# Mutating a minibinder against a Styela clava acetyltransferase-like protein

The target was the ribosomal-protein-serine acetyltransferase-like protein from Styela clava.

Target sequence: MDIRVNDLLKLKVLCPAEDATKVFSIVEKNRQHLQIWLPWAKMNSSVEHEKSYLQKCLERYESGCGMEMGIFNRTTNEHGIVNWNFIGMAGFVRIERETIEDSFAEVGYWLDYDHRGQGIATKCCQKLLEFAFTCLNLDKLKIVVHQDNQPSISVADRLKFKLTNEKVTELNPRFHAEPNKLLVFAICKRDWRDAR

Starting minibinder: MEFDLEKDFEELLKELLKYIEDEDKAEKILFILYREYEKYKKKYESSDGEDKEKAEKEFRLFWKLYLKILEEKQKKE

Modelled complex:
């Protein structure tokens, strides 16, 4: 599945066999920056580890339990040739429909360092909000972020997520460490619809 | 609407694609497919053995149909 964000950005479900090498190459380039906030970046040491992870992403996608996608930007060279370049990942790292609360998804993302500061994360997450509430009929979205990760906090703020009093009780150690330093931001479908 | 569970993905998709030109029908189909996915997902979570395997086959079928119809609908925007 492809989700068009705008003329220059799209989200695409990755194929493990075709995409593992390009994803690993960008992770290698960015490992030192990614590992500050993302524990998996310390452990992802080969193309085969990346392929295995992408296979699990595809399995979650096919079962409706997640929707982790590649971010691609469009470039046009001097000869008018259009390329879509892999620059990071964004999507739903989990989707919960049968909890005590209404249904929700947790949004996660990371970007190639050289593509930061261009509003790409905000634009991708804005499209994911629209998709979650209009296409997946979810009731709520969450962003879980380390309290010192100001760039990601700023994305949540720009998208009108609200800081909650929720505590992280079930930690996925691939995505988060230090559970007592994690903030949970949320937006519900009702508030999103009313603010439009 | 009831689905013939003996039909495979390609047969069901072909039948459903006939209706996606009409936005109201496409939205009804998407609603029904999502409802069937949730139904069989719940059955999967409360089942074991062969019943669990059957429920898994069904919720994956309806989810795949849902995503494909949604993708085709977005191509027309």
């Amino acid at each position: 599945m492809d989700i068009r964000v705008n003329d220059l950005l799209k989200l695409k479900v990755l194929c493990p066999a075709e995409d593992a090498t390009k994803v690993f190459s960008i992770v290698e380039k960015n490992r030192q920056h990614l590992q500050i906030w993302l524990p998996w970046a310390k452990m992802n040491s080969s193309v085969e580890h990346e392929k295995s992870y992408l296979q699990k992403c595809l399995e979650r996608y096919e079962s409706g339990c997640g929707m982790e996608m590649g971010i691609f930007n469009r470039t046009t060279n001097e000869h008018g040739i259009v390329n879509w370049n892999f620059i990071g990942m964004a999507g739903f790292v989990r989707i919960e429909r049968e909890t005590i609360e209404d249904s929700f998804a947790e949004v996660g993302y990371w970007l190639d360092y050289d593509h930061r500061g261009q509003g790409i994360a905000t634009k991708c997450c804005q499209k994911l909000l629209e998709f979650a509430f209009t296409c997946l009929n979810l009731d709520k979205l969450k962003i879980v972020v380390h309290q010192d990760n100001q760039p990601s906090i700023s994305v949540a703020d720009r998208l009108k997520f609200k800081l909650t009093n929720e505590k992280v009780t079930e930690l996925n150690p691939r995505f988060h460490a230090e559970p007592n330093k994690l903030l949970v931001f949320a937006i519900c479908k009702r508030d999103w619809r009313d603010a439009r | 609407m009831e689905f013939d569970l003996e039909k495979d993905f390609e047969e069901l998709l072909k039948e459903l694609l006939k209706y996606i030109e009409d936005e109201d029908k496409a939205e009804k189909i998407l609603f029904i497919l999502y409802r069937e996915y949730e139904k069989y997902k719940k059955k999967y979570e409360s089942s074991d053995g062969e019943d669990k395997e059957k429920a898994e086959k069904e919720f994956r079928l309806f989810w795949k149909l849902y995503l494909k119809i949604l993708e085709e609908k977005q191509k027309k925007e």

All structures and binding effects described here were predicted by computation, and none is an experimental finding.

## Trp63Tyr

The first candidate changed Trp63, in the binder's third helix, which hydrogen-bonded to the backbone of target Tyr61 and lay against target Glu62, Ser63, Gly64 and Leu136. All told, the variant was predicted to bind more weakly than the starting design, which remained the running best. It could not be placed reliably on the target. Tyrosine is smaller and carries its hydrogen-bond donor elsewhere, so it may have been a poor substitute for the indole.

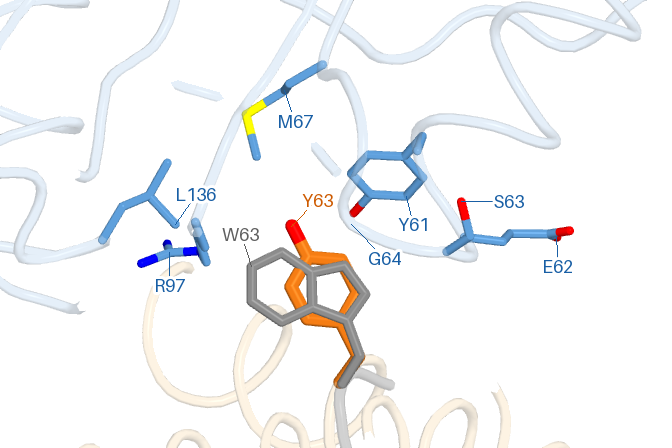
Trp63Tyr beside target Tyr61, Glu62, Ser63, Gly64 and Leu136, with the old side chain gray, the new one orange and target residues blue. Dashes in these pictures mark polar contacts in a single prediction; the description keeps to bonds found in a majority of the models.

## Glu71Tyr

Binder Glu71, further along the third helix, only grazed target Met1 and Asp2. Relative to the running best, Glu71Tyr made a poorer predicted binder and was dropped. No trustworthy pose emerged, and such faint original contacts offered little explanation.

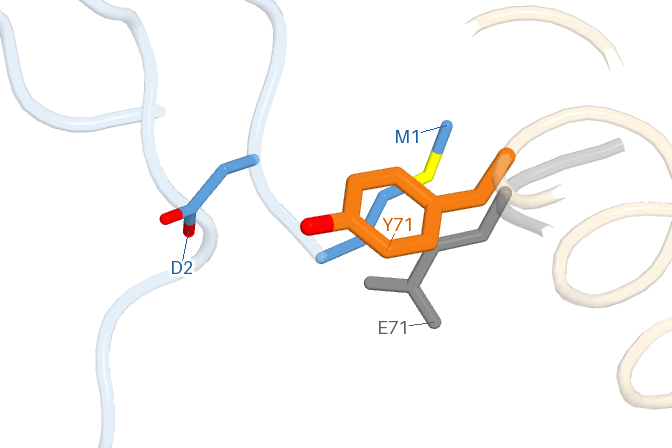
Glu71Tyr near target Met1 and Asp2.

## Phe59Trp + Leu67Phe

This candidate enlarged two side chains on the binder's third helix: Phe59, which rested on target Ser63, and Leu67, which met target Met1 and Tyr61. The modelled variant performed worse than the running best and was set aside. Its position on the target was uncertain. Added bulk was a plausible cause, but neither mutation could be singled out.

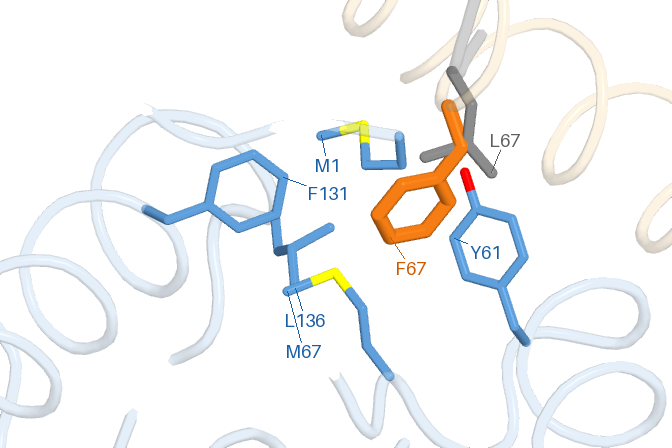
Leu67Phe among target Met1, Tyr61, Met67, Phe131 and Leu136.

## Tyr34Leu

Tyr34, in the binder's second helix, hydrogen-bonded to target Arg97 and to the backbone of target Leu136, against which it also packed. Predicted engagement of the target intensified greatly with Tyr34Leu, and this became the running best.

The leucine packed against target Arg97, while binder Glu38 gained both packing and a salt bridge with that arginine. Binder Tyr37 lost its hydrogen bond to the arginine, and binder Trp63 lost contact with target Leu136. The smaller side chain probably let the helix settle more comfortably around Arg97, whose aliphatic stem suits a leucine, and this apparently outweighed the lost hydrogen bonds.

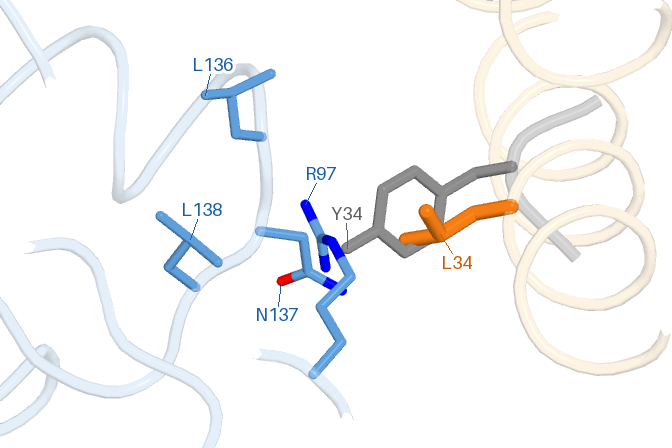
Tyr34Leu beside target Arg97, Leu136 and Asn137.

## Trp63Tyr + Leu70Ile

Binder Trp63 now bonded to the backbone of target Tyr61 and touched target Glu62 and Gly64, while binder Leu70, also in the third helix, covered target Phe131 and Cys135. All told, the double mutant was expected to bind about as well as the running best, and it was not kept.

Binder Tyr63 retained only the Gly64 contact, Ile70 covered the same patch as the leucine, and binder Tyr66 gained packing on target Leu136. Gains and losses may have cancelled, though the mutations could not be judged separately.

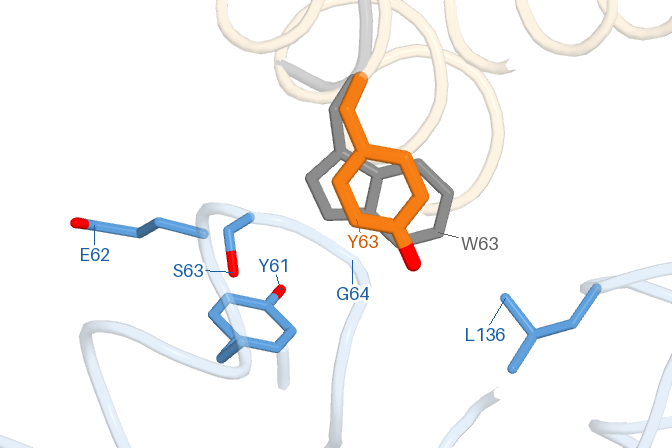
Trp63Tyr beside target Tyr61, Glu62, Ser63 and Gly64.

## Leu67Phe

In the running best, binder Leu67 leaned on target Tyr61. By comparison, Leu67Phe made a far poorer predicted binder and was discarded. It gave no dependable pose. With the mutation isolated, the likeliest reading was that a broad, rigid ring fitted this site badly.

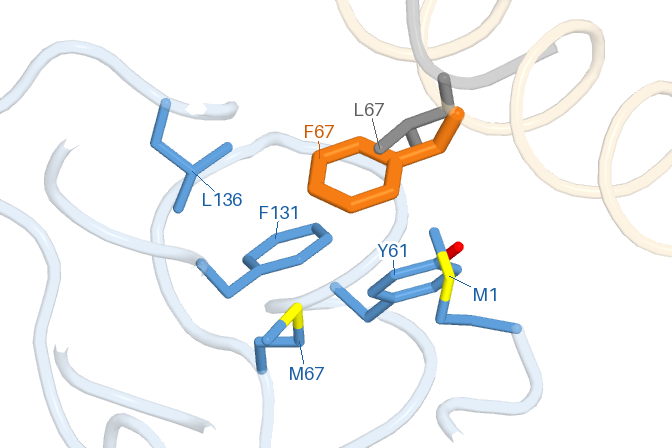
Leu67Phe with target Met1, Tyr61, Met67, Phe131 and Leu136.

## Gln74Met

Gln74, near the end of the binder's third helix, made only glancing contact with target Phe131 and Cys135. The Gln74Met variant performed better than the running best in the prediction and replaced it, carrying Leu34 along.

The methionine packed on target Met1 and Phe131. Exchanging a polar amide for a flexible, nonpolar side chain probably extended the hydrophobic interface by another helical turn.

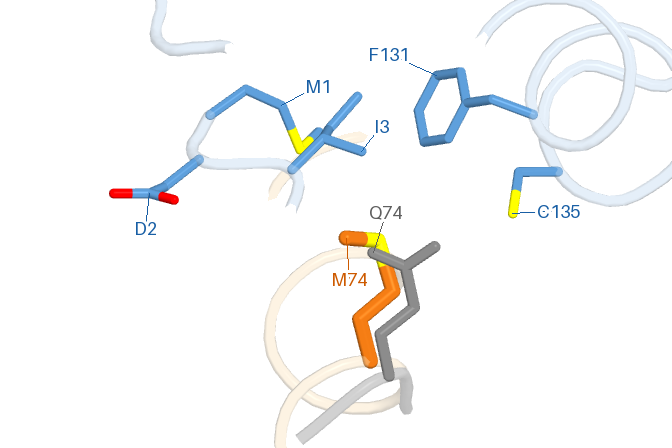
Gln74Met near target Met1, Ile3, Phe131 and Cys135.

## Trp63Tyr

With Leu34 and Met74 in place, binder Trp63 bonded to the backbone of target Tyr61 and spanned target Glu62, Ser63 and Gly64. Modelled engagement waned with Trp63Tyr, so the tryptophan stayed.

The tyrosine touched only target Gly64 and did not make the backbone hydrogen bond. This suggested that the indole was useful for both its breadth and its ring NH.

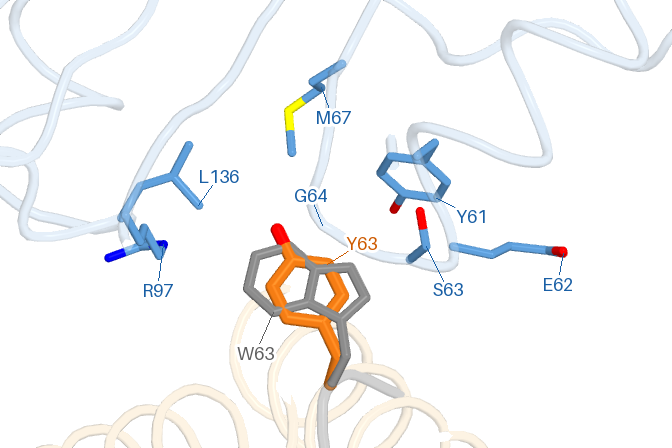
Trp63Tyr with target Tyr61, Glu62, Ser63 and Gly64.

## Leu67Phe

Binder Leu67 still rested on target Tyr61 when phenylalanine was introduced into the Met74 background. All told, the variant was predicted to bind much more weakly, leaving the running best unchanged.

The ring reached target Tyr61 and Leu136, but contacts along the binder's second helix shifted. Binder Leu34 left target Arg97 for Asn137, and binder Tyr37 gave up its packing and backbone hydrogen bond at target Ser63 for a bond to the Arg97 backbone. Binder Glu38 gained a bond to the backbone of target Ile100. Accommodating the ring seemed to have nudged the binder out of a better arrangement.

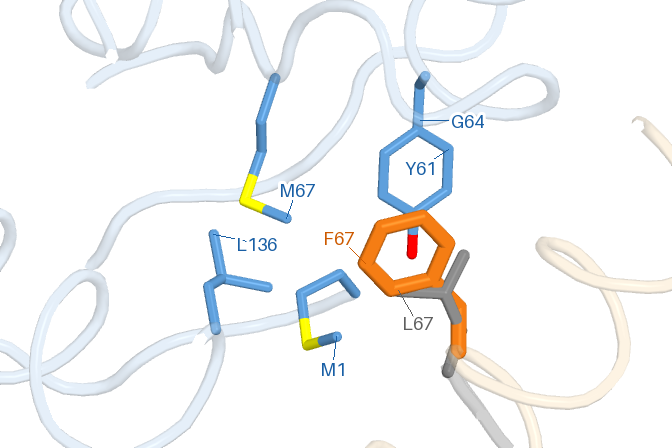
Leu67Phe beside target Met1, Tyr61, Gly64, Met67 and Leu136.

## Leu67Met

The next candidate replaced the same binder leucine, lying against target Tyr61, with methionine. Relative to the running best, Leu67Met made a roughly equivalent predicted binder, and leucine was retained.

Methionine touched target Tyr61 and Leu136, just as phenylalanine had, but without the rearrangement elsewhere. Shape and flexibility therefore appeared to matter more here than which neighbours were reached.

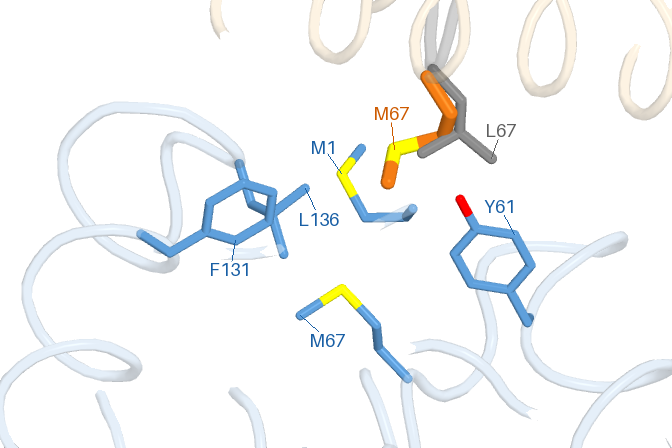
Leu67Met among target Met1, Tyr61, Met67 and Leu136.

## Arg60Lys + Leu70Ile

In the binder's third helix, Arg60 formed a salt bridge with target Glu59, and Leu70 sat on target Phe131 and Cys135. The double mutant performed better in the model and became the running best, with both mutations carried forward.

Lys60 lost the salt bridge and merely brushed target Glu62 and Ser63, while Ile70 kept the leucine's partners. Binder Trp63 regained target Leu136, and target Met1 now met binder Leu67 in place of Met74. A subtle reseating of the helix may have helped, but neither mutation was tested alone, so neither could take the credit.

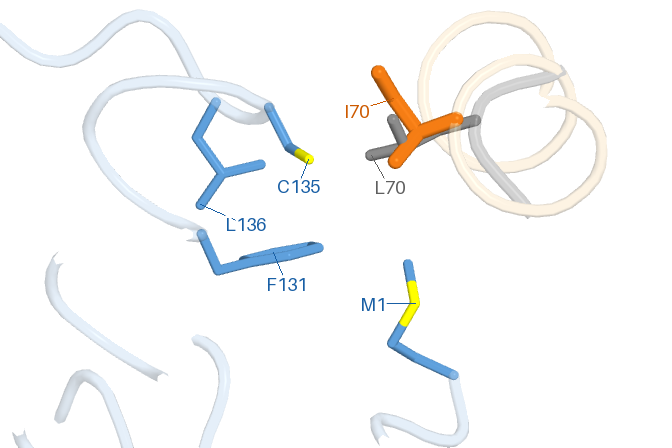
Leu70Ile beside target Met1, Phe131, Cys135 and Leu136.

## Trp63Tyr

In this background, binder Trp63 held its bond to the target Tyr61 backbone and packed on target Glu62, Gly64 and Leu136. Computed engagement waned on changing it to tyrosine, and the candidate was dropped.

Again only the Gly64 contact survived, and a new bond from binder Tyr66 to the target Leu136 backbone evidently did not compensate. Ile70 was already present, so it offered no general protection against losing the indole, despite the earlier tie when the two mutations came together.

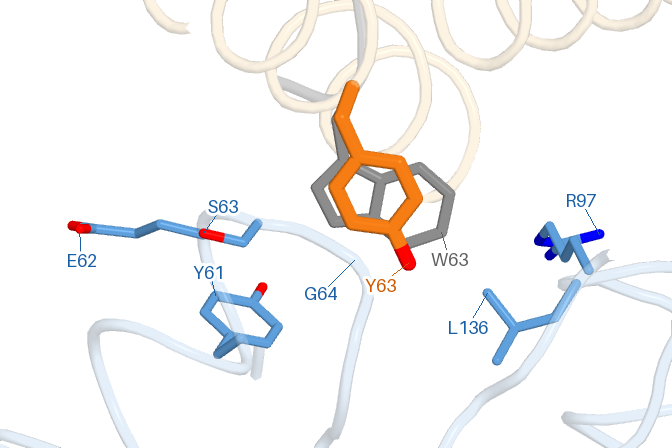
Trp63Tyr near target Tyr61, Glu62, Gly64 and Leu136.

## Leu67Ile

Binder Leu67 now contacted both target Met1 and Tyr61. All told, the Leu67Ile variant was expected to bind much as the running best did, and it was not adopted.

Isoleucine kept Met1 but lost Tyr61. Together with the methionine result, this suggested that the site accepted various aliphatic side chains of about leucine's size.

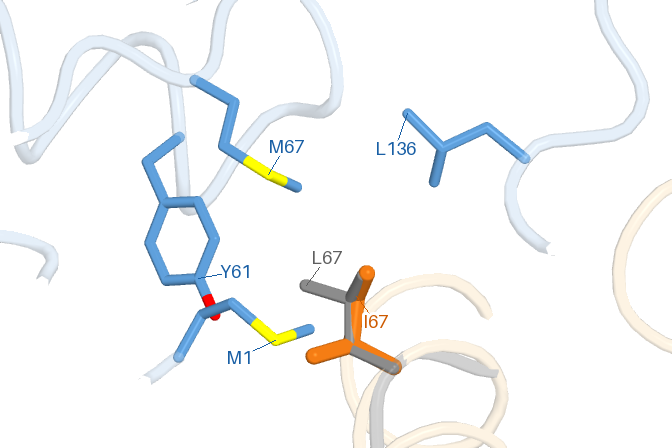
Leu67Ile with target Met1, Tyr61, Met67 and Leu136.

## Glu38Leu

Glu38, in the binder's second helix, lay against target Arg97, Thr99 and Ile100 and hydrogen-bonded to the Ile100 backbone; its earlier salt bridge was no longer seen. Relative to the running best, Glu38Leu made a better predicted binder and was carried forward.

Leucine packed on target Arg97 and Thr99 and gave up the Ile100 interactions. It plausibly covered the nonpolar parts of that strand without the cost of partly burying a carboxylate, and removed a negative charge from the vicinity of target Glu98.

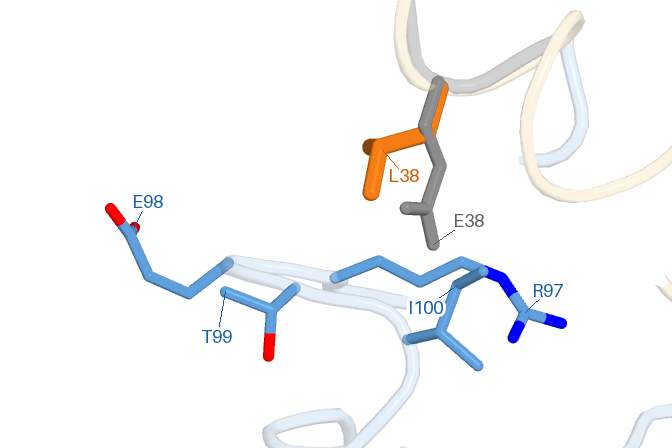
Glu38Leu beside target Arg97, Glu98, Thr99 and Ile100.

## Phe59Met

Binder Phe59 still packed against target Ser63. In the prediction, the Phe59Met variant performed on par with the running best, so phenylalanine stayed.

Methionine made the same contact, and binder Tyr37 gained packing on target Gly64. Covering the small serine apparently did not require an aromatic ring.

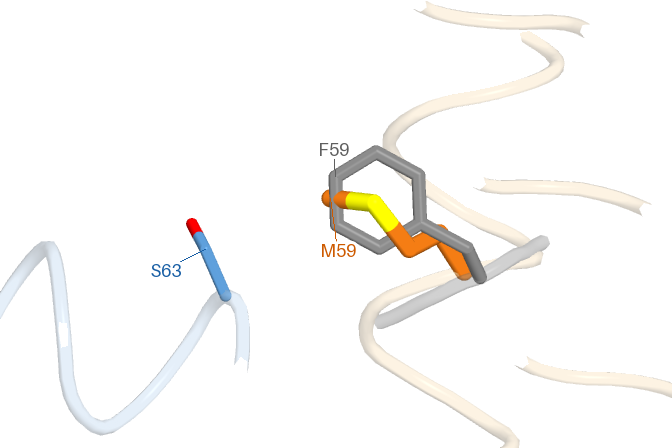
Phe59Met next to target Ser63.

## Tyr66Phe

Tyr66, in the binder's third helix, hydrogen-bonded to the backbone of target Cys135 and packed on target Leu136. Predicted engagement waned sharply with Tyr66Phe, and the running best stood.

The variant could not be positioned with any certainty. Since the mutation removed only the hydroxyl, its bond to the target backbone was probably an important anchor.

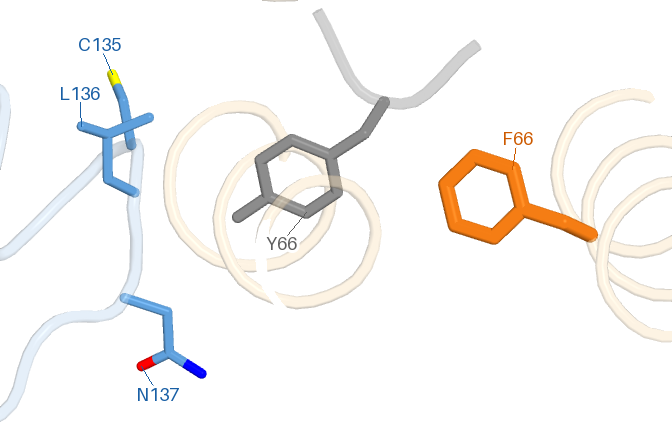
Tyr66Phe, laid onto the earlier design's pose, beside target Cys135, Leu136 and Asn137.

## The final design

The best design overall was Tyr34Leu + Glu38Leu + Arg60Lys + Leu70Ile + Gln74Met. It was predicted to bind far better than the start, and its interface was modelled with confidence.

Final sequence: MEFDLEKDFEELLKELLKYIEDEDKAEKILFILLREYLKYKKKYESSDGEDKEKAEKEFKLFWKLYLKIIEEKMKKE

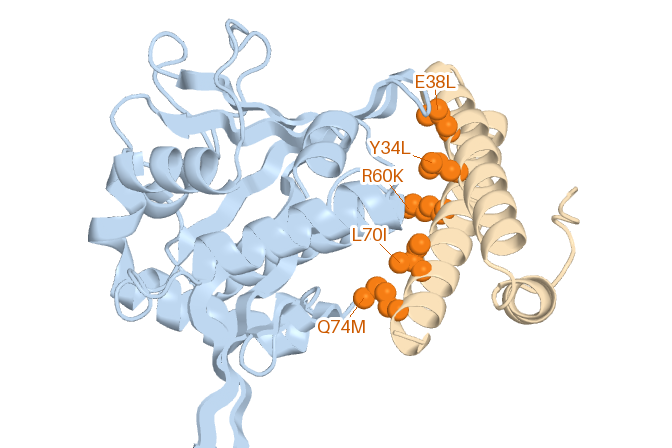
The final complex, with the target pale blue, the binder pale orange and side chains that differ from the start as orange spheres.

## What this target wanted from a binder

The predictions favored two aromatic anchors that bonded to the target's backbone: binder Trp63 at target Tyr61 and binder Tyr66 at target Cys135, both also packing on target Leu136. Beyond them, they favored nonpolar cover, with a medium aliphatic side chain at binder position 67 by target Met1 and Tyr61, Ile70 over target Phe131 and Cys135 (where leucine made the same contacts), and Met74, which finally lay on target Ile3 and Phe131. Phenylalanine or methionine served at binder position 59.

On the second helix, the predictions favored leucines at binder positions 34 and 38, packed around target Arg97, Thr99 and Ile100. Binder Phe31 on target Ile100, Tyr37 bonding to the backbone of target Ser63 and Gly64, and Lys42 bonding to that of target Glu98 completed this side, although none was mutated.

The predictions argued against losing the indole at binder position 63 or the hydroxyl at 66, against phenylalanine at 67, and against tyrosine at 71, where the final glutamate bonded to the backbone of target Met1. Other polar contacts proved dispensable: modelled binding improved even as hydrogen bonds at binder positions 34 and 38 and the salt bridge at 60 were given up.